Student: The target is a glycoside hydrolase family 95-like protein from Akkermansia.

Target sequence: MQDGFQVILLAPALADGWKKGSATGLRTRGGLKVDLSWQNGRVQATATATRPGKFRFMHQGRKKDLSMNKGETARLDFPPLSH

Starting nanobody: QVQLVESGGGLVQPGGSLRLSCAASGFTISSSYMTWVRQAPGKGPEWIAVIYPDGAILRTDSTKGRFTISRDNAKNTLYLQMTSLKPEDTALYYCAKINPYTDGFDYRGPGTQVTVSS

Backbone model:
């Protein structure tokens, strides 16, 4: 928890050389379901809140903060870091 | 001193099972983001699974249902249970501690070789 936000690392340890993949069915203890995919350094995720909450989505030091209601779905996109 | 030491690899026939262990010292795995990664010859590394400090698990879909990450906090040890092994699972498997601020590895082990061959 940071500042009342539940921190969610998207694709942690995604290093150079990871070309394409996906991970579905992450369920956090704070009531979030996350499905994510990556390709050539871009990470995309769909997060669904099963309980209301405040979430901090992070990838490679970048963050997006969302307050989500029960049943709400959010789409997250972290493009590749430039050159 | 931080140390991660993998064990449990070896030669196994297709369809077989292995349990890999990663013994950690110098830090506490229950408060860390821990991961298993594999690297096959001539390929880039492939992330397999992460266990979060709160116990949540994220697994790659390419091995989902066959590989399960777990931990024993009392033994400070991370596990990878592998079932239904296939020749394409042949790789060096290593565990690592993820830095949550950089998404890089703070520490990684030398790995244990898994070879799936008839």
């Amino acid at each position: 928890m940071q500042d009342g936000f539940q921190v969610i690392l998207l694709a942690p340890a995604l290093a150079d050389g990871w070309k394409k993949g996906s991970a579905t069915g992450l369920r956090t203890r704070g009531g979030l379901k996350v499905d994510l995919s990556w390709q050539n350094g871009r990470v995309q995720a769909t997060a669904t809140a099963t309980r209301p909450g405040k979430f901090r989505f992070m990838h490679q030091g970048r963050k997006k903060d969302l307050s989500m209601n029960k049943g709400e779905t959010a789409r997250l996109d972290f493009p590749p870091l430039s050159h | 001193q931080v140390q991660l030491v993998e064990s449990g690899g070896g030669l196994v026939q297709p369809g077989g099972s292995l349990r890999l262990s990663c013994a950690a010292s110098g830090f506490t795995i229950s408060s860390s983001y821990m991961t298993w990664v594999r690297q096959a010859p001539g390929k880039g590394p492939e992330w397999i699974a992460v266990i979060y400090p709160d116990g949540a698990i994220l697994r790659t879909d390419s091995t989902k249902g066959r590989f399960t990450i777990s931990r024993d906090n009392a033994k400070n040890t991370l596990y990878l249970q592998m079932t239904s092994l296939k020749p394409e699972d042949t790789a060096l498997y290593y565990c690592a501690k993820i830095n949550p601020y950089t998404d890089g590895f703070d520490y990684r082990g030398p790995g244990t070789q898994v070879t799936v061959s008839s």

Tutor: All structures and binding effects here are computed predictions, not laboratory measurements.

Student: The first mutant combines p.Ala56Ser and p.Gly104Lys. The binder's Ala56, in CDR2, grazes target Leu26, Arg27 and Thr28, while its Gly104, in CDR3, has no stable contact. Good or bad for binding?

Tutor: Good, as predicted, so this becomes the incumbent. Ser56 hydrogen-bonds to the backbone of target Arg27 and Arg29 and rests against Thr28. Lys104 finds no steady partner, so the new hydroxyl is the likelier cause, though the mutations aren't separated.

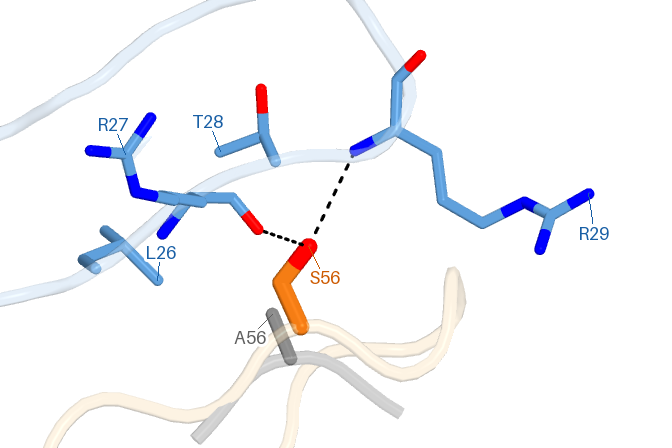
The p.Ala56Ser site, with the old side chain gray, the new one orange, and target Leu26 to Arg29 blue. Here and below, any dashes link polar atoms that lie close in one sampled model; a bond that most other predictions lack is treated as absent in the text.

Student: In CDR2, Val50 touches target Pro12, while Tyr52 lies against target Ile8 and Leu26 and hydrogen-bonds to Leu9's backbone. Does p.Val50Phe with p.Tyr52Trp make the nanobody bind better?

Tutor: No, predicted binding is far worse than the incumbent's. No reliable pose emerges, so there are no new contacts to read. Either larger side chain may crowd this hydrophobic patch.

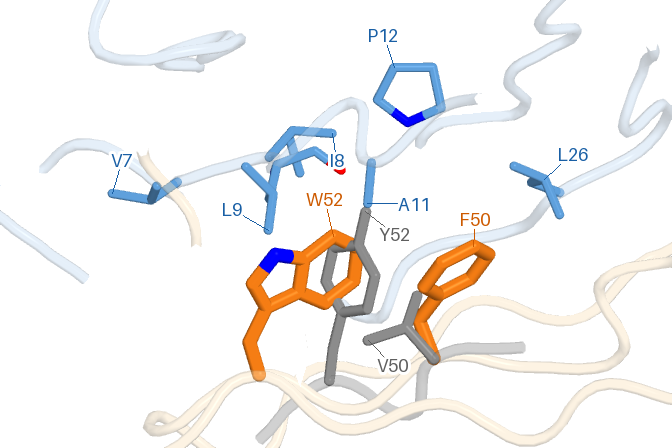
Mutations p.Val50Phe and p.Tyr52Trp near target Ile8, Leu9, Pro12 and Leu26.

Student: CDR2's Leu58 nestles against target Ala23, Leu26 and Leu36. Could you say whether the binder attaches better after p.Leu58Glu?

Tutor: No, it is expected to attach far less well, and its placement is uncertain. Burying a carboxylate among nonpolar side chains probably costs too much.

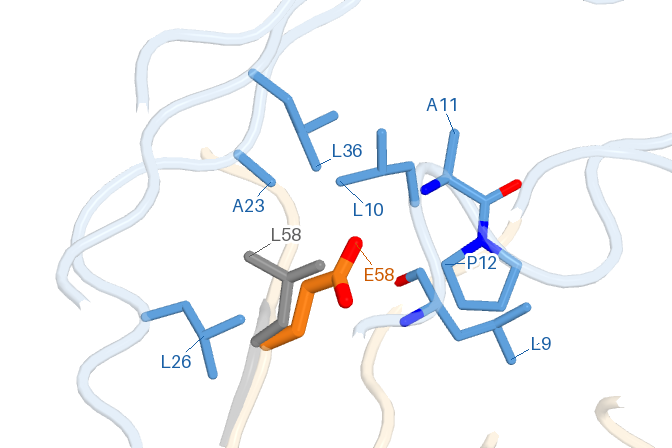
Mutation p.Leu58Glu, laid onto the incumbent's pose, near target Ala23, Leu26 and Leu36.

Student: Binder Ser56 bonds to the target backbone, while Arg59, also in CDR2, only brushes target Ser22, Ala23 and Thr24. Is binding enhanced by p.Ser56Phe with p.Arg59Lys?

Tutor: No, it is greatly diminished in the prediction, with no trustworthy pose. Lysine keeps the charge, so suspicion falls mainly on phenylalanine, which is bulky and lacks the hydroxyl.

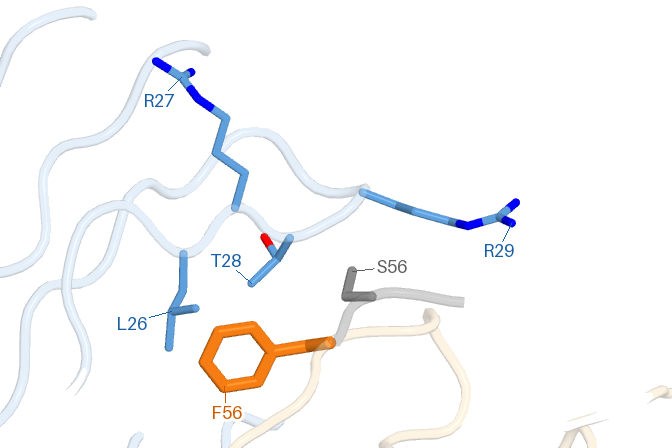
Mutation p.Ser56Phe beside target Arg27, Thr28 and Arg29.

Student: CDR1's Tyr33 touches target Leu9 and hydrogen-bonds to Val7's backbone. CDR2's Asp54 bonds to target Gln6 and Arg29's backbone. Up, down or flat: how does p.Tyr33Asp with p.Asp54Glu affect binding?

Tutor: Sharply down, by prediction, leaving no convincing complex. Losing the ring may uncover target Leu9, and the longer glutamate may misalign the hydrogen bonds.

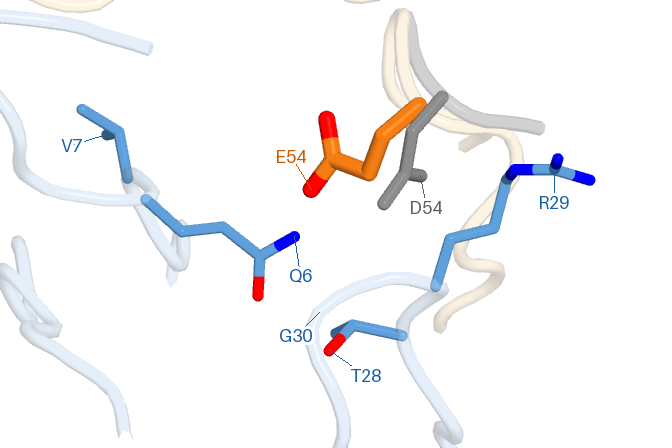
Mutation p.Asp54Glu, overlaid on the incumbent's pose, near target Gln6 and Arg29.

Student: CDR3's Asp103 contacts target Pro12 and Gln60 and hydrogen-bonds to Ala13's backbone. What is the net effect of p.Asp103Asn?

Tutor: Essentially none is predicted, so the incumbent stays. Asn103 bonds to the backbone of target Ala11, Ala13 and Gln60, and binder Tyr101 gains a backbone bond to target Gly61. However, binder positions 50 and 103 stop pressing on target Pro12, so gains and losses may cancel.

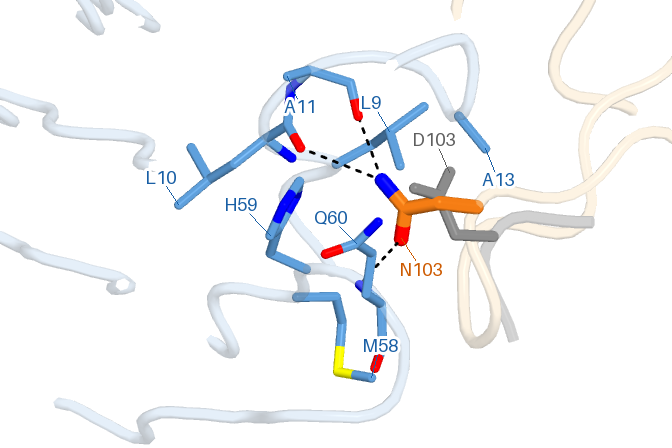
Mutation p.Asp103Asn among target Ala11, Ala13, His59 and Gln60.

Student: Back to binder Ser56, with its bonds to target Arg27 and Arg29. Is p.Ser56His good or bad for binding?

Tutor: Very bad, the prediction says, and no clear pose results. Histidine can hydrogen-bond too, which suggests that polarity is not enough and the site needs something small.

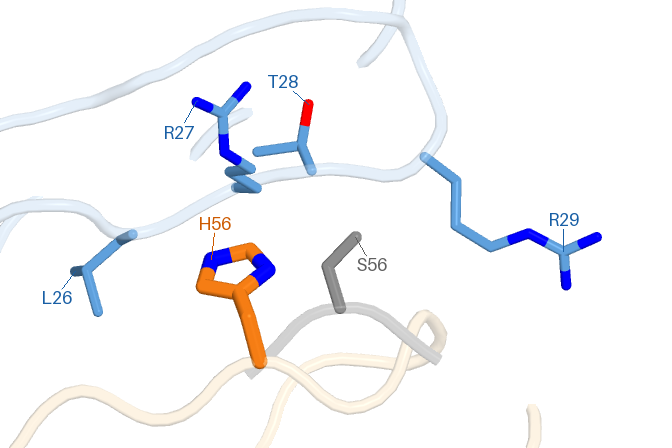
Mutation p.Ser56His alongside target Leu26 to Arg29.

Student: Binder Leu58 sits against target Ala23, Leu26 and Leu36, and CDR3's Ile98 against target Leu9 and Pro12. Does p.Leu58Arg with p.Ile98Trp improve binding?

Tutor: No, modelled binding is far worse, without a dependable pose. Both charges have now fared badly at position 58, consistent with a nonpolar site, although tryptophan's bulk could also be responsible here.

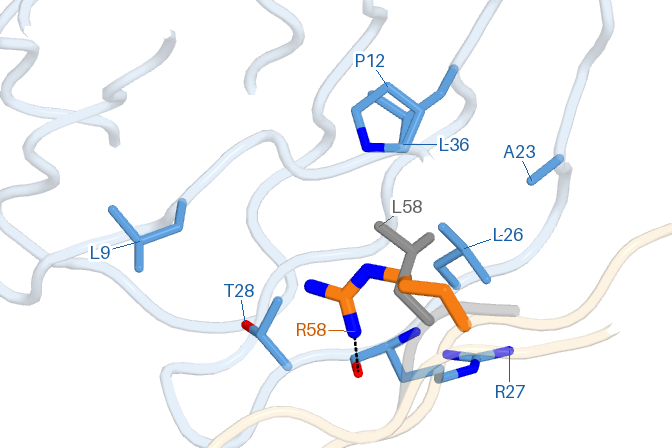
Mutation p.Leu58Arg near target Ala23, Leu26 and Leu36.

Student: Binder Arg59 skims the target, and CDR3's Tyr101 leans on target Gln2 and Val7. Does the binder attach better after p.Arg59Thr with p.Tyr101Thr?

Tutor: No, it is predicted to attach about as before, and neither mutation is kept. Both threonines make only glancing contact. Elsewhere, binder Thr60 meets target Trp38, and binder Lys64 bonds to target Thr24's backbone. Either the old side chains matter little or these gains compensate.

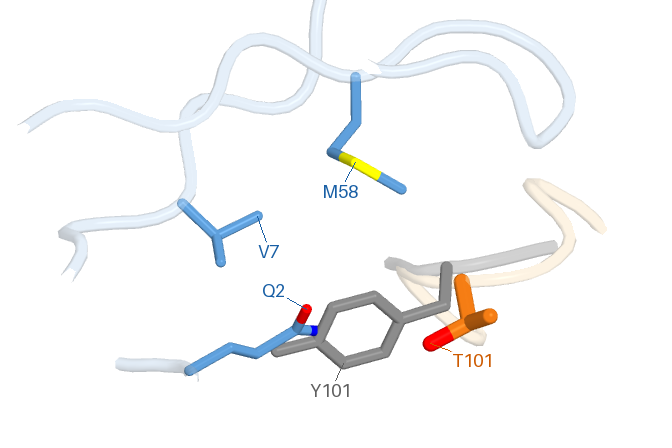
Mutation p.Tyr101Thr with target Gln2, Val7 and Met58.

Student: Is binding enhanced by p.Tyr101Trp, which enlarges the ring lying on target Gln2 and Val7?

Tutor: No, computed binding is essentially unaltered, and tyrosine stays. Trp101 retains the contact with target Gln2 but loses Val7. This position seems tolerant of different sizes.

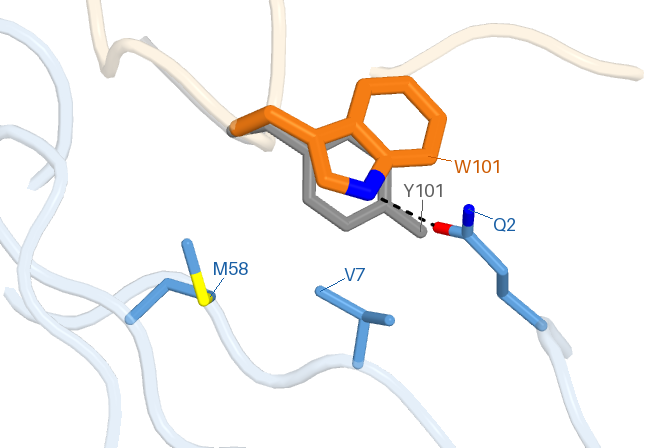
Mutation p.Tyr101Trp with target Gln2, Val7 and Met58.

Student: Binder Val50 covers target Pro12, and binder Ser56 bonds to the target backbone. Up, down or flat for p.Val50Glu with p.Ser56Gly?

Tutor: Far down in the prediction, with no settled placement. Glutamate would put a charge against a nonpolar ring, and glycine removes the hydroxyl, so both may contribute.

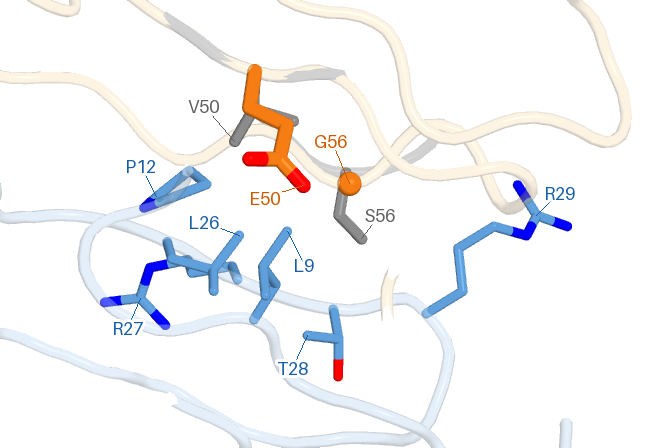
Mutations p.Val50Glu and p.Ser56Gly, laid onto the incumbent's pose, near target Pro12, Arg27 and Arg29.

Student: Binder Tyr52 contacts target Ile8, Leu26 and Leu9's backbone. What is the net effect of giving the incumbent p.Tyr52Arg?

Tutor: A large net loss in predicted binding, and no credible pose. Flexible, charged arginine probably cannot replace a ring that fits between aliphatic side chains while presenting a hydroxyl to the backbone.

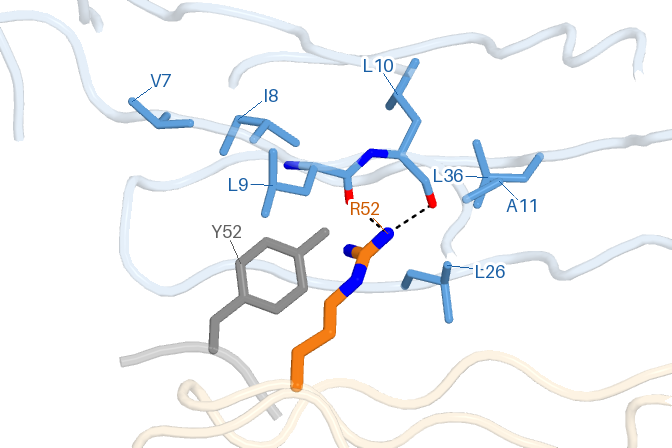
Mutation p.Tyr52Arg among target Ile8, Leu9 and Leu26.

Student: Binder Ser56 bonds to target Arg27 and Arg29, whereas binder Lys104 has no lasting contact. Good or bad for binding: p.Ser56Gly with p.Lys104Gly?

Tutor: Bad, though the predicted drop is less severe. Gly56 merely grazes target Arg27, Gly104 has no steady partner, and binder Asp54 loses its bond to target Gln6. Serine may help hold CDR2 in place, but a role for lysine isn't excluded.

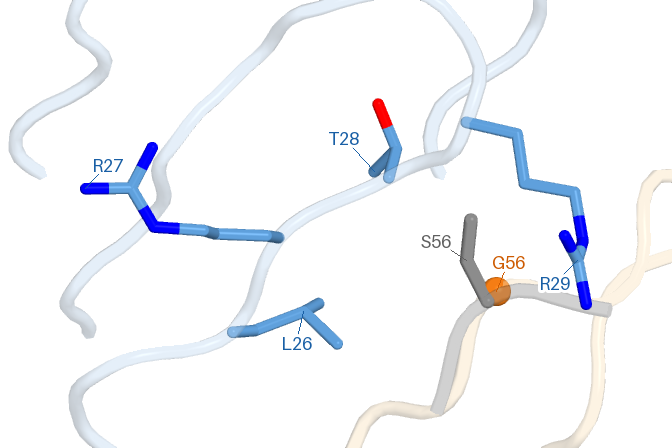
Mutation p.Ser56Gly beside target Leu26 to Arg29.

Student: Binder Asp54 engages target Gln6 and Arg29, and binder Asp103 meets target Pro12, Ala13 and Gln60. Does p.Asp54Gln with p.Asp103Ile make it bind better?

Tutor: No, it is expected to bind far worse, and the complex is left unresolved. Glutamine may be too long at 54, or branched, nonpolar isoleucine may suit the backbone groups around 103 poorly.

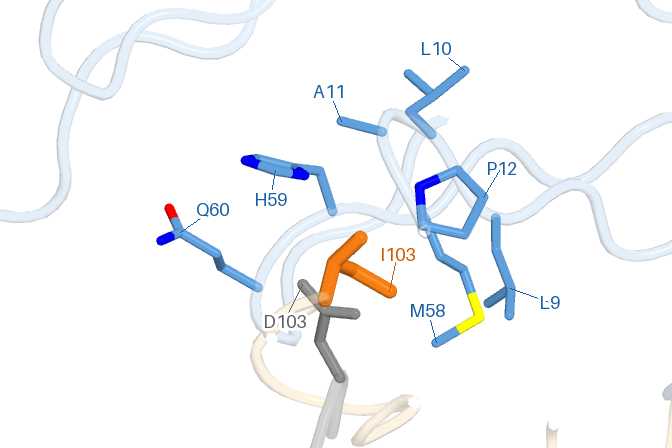
Mutation p.Asp103Ile near target Pro12, His59 and Gln60.

Student: Could you say whether the binder attaches better after p.Asp103Ser, replacing that same aspartate against target Pro12, Ala13 and Gln60?

Tutor: Yes, it attaches better in the prediction and becomes the incumbent. Ser103 fits against all three and bonds to the backbone of Ala13 and Gln60. Binder Tyr101 gains a backbone bond to target Gly61, and binder Phe105 reaches target Pro12, although some contacts with target Trp18 and Ile8 go. Asparagine makes similar bonds without benefit, so serine's advantage may be forming them while staying against Pro12.

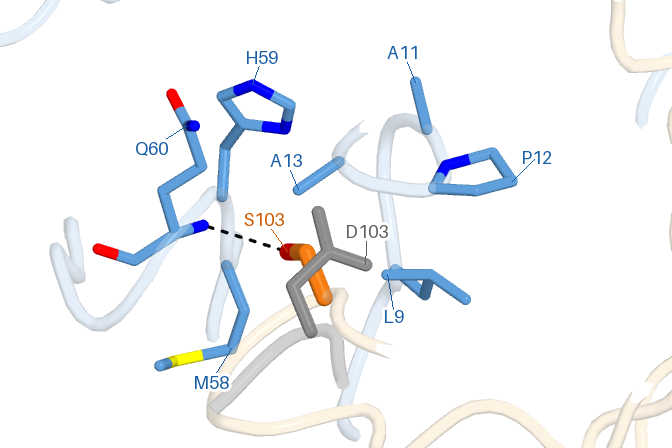
Mutation p.Asp103Ser among target Pro12, Ala13 and Gln60.

Student: Binder Tyr33 touches target Leu9 and bonds to Val7's backbone, while CDR2's Ile57 hardly reaches target Leu26. Is binding enhanced by p.Tyr33Phe with p.Ile57Thr?

Tutor: Yes, predicted binding is enhanced, and both are kept. Phe33 stays on target Leu9 without the hydrogen bond, and Thr57 remains peripheral. Binder Tyr52, Asp54 and Pro100 gain contacts with target Ile8, Gln6 and Val7, respectively. The local contacts don't explain the gain; the loops may settle differently.

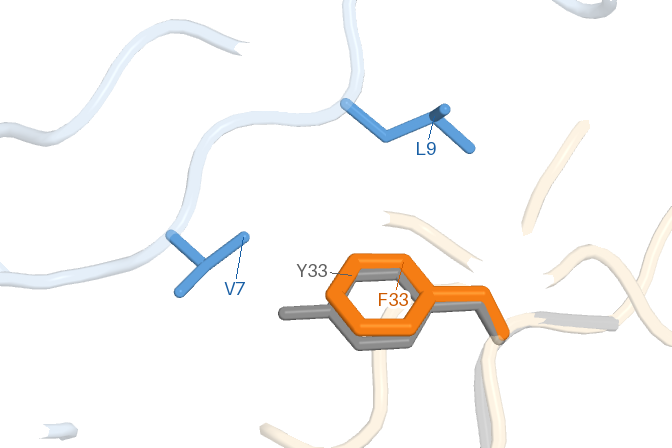
Mutation p.Tyr33Phe beside target Val7 and Leu9.

Student: Which design is best overall?

Tutor: This last incumbent, predicted to bind far better than the start. It carries p.Tyr33Phe, p.Ala56Ser, p.Ile57Thr, p.Asp103Ser and p.Gly104Lys.

Final sequence: QVQLVESGGGLVQPGGSLRLSCAASGFTISSSFMTWVRQAPGKGPEWIAVIYPDGSTLRTDSTKGRFTISRDNAKNTLYLQMTSLKPEDTALYYCAKINPYTSKFDYRGPGTQVTVSS

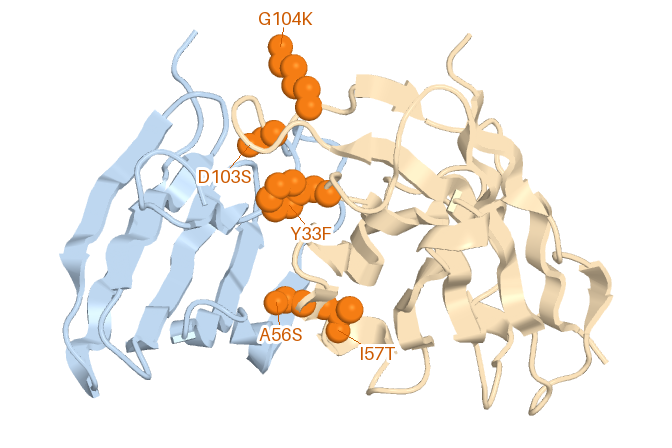
The final complex, with the target pale blue, the binder pale orange and the mutated side chains as orange spheres.

Student: What does this target want from a binder?

Tutor: The predictions favor a hydrophobic center, with binder Phe33 and Ile98 on target Leu9, binder Tyr52 on target Ile8, Leu9 and Leu26, and binder Leu58 on target Ala23 and Leu26. Around it they favor short polar side chains that reach the target's backbone: Asp54 and Ser56 near target Arg29, and Ser103 near target Ala13 and Gln60.

The framework also contributes modelled contacts, though no mutant tests them. Its Trp47 lies against target Trp18 and Trp38, its Glu46 forms a salt bridge with target Lys19, and its Asp61 bonds to target Ser22 and Thr24.

Binder positions 59 and 101 appear tolerant. The predictions argue against charge at 52 or 58 and bulk at 56. Less certainly, since the evidence comes from paired mutations, they also disfavor glycine at 56, charge at 33 or 50, isoleucine at 103, and larger side chains at 50, 52, 54 or 98.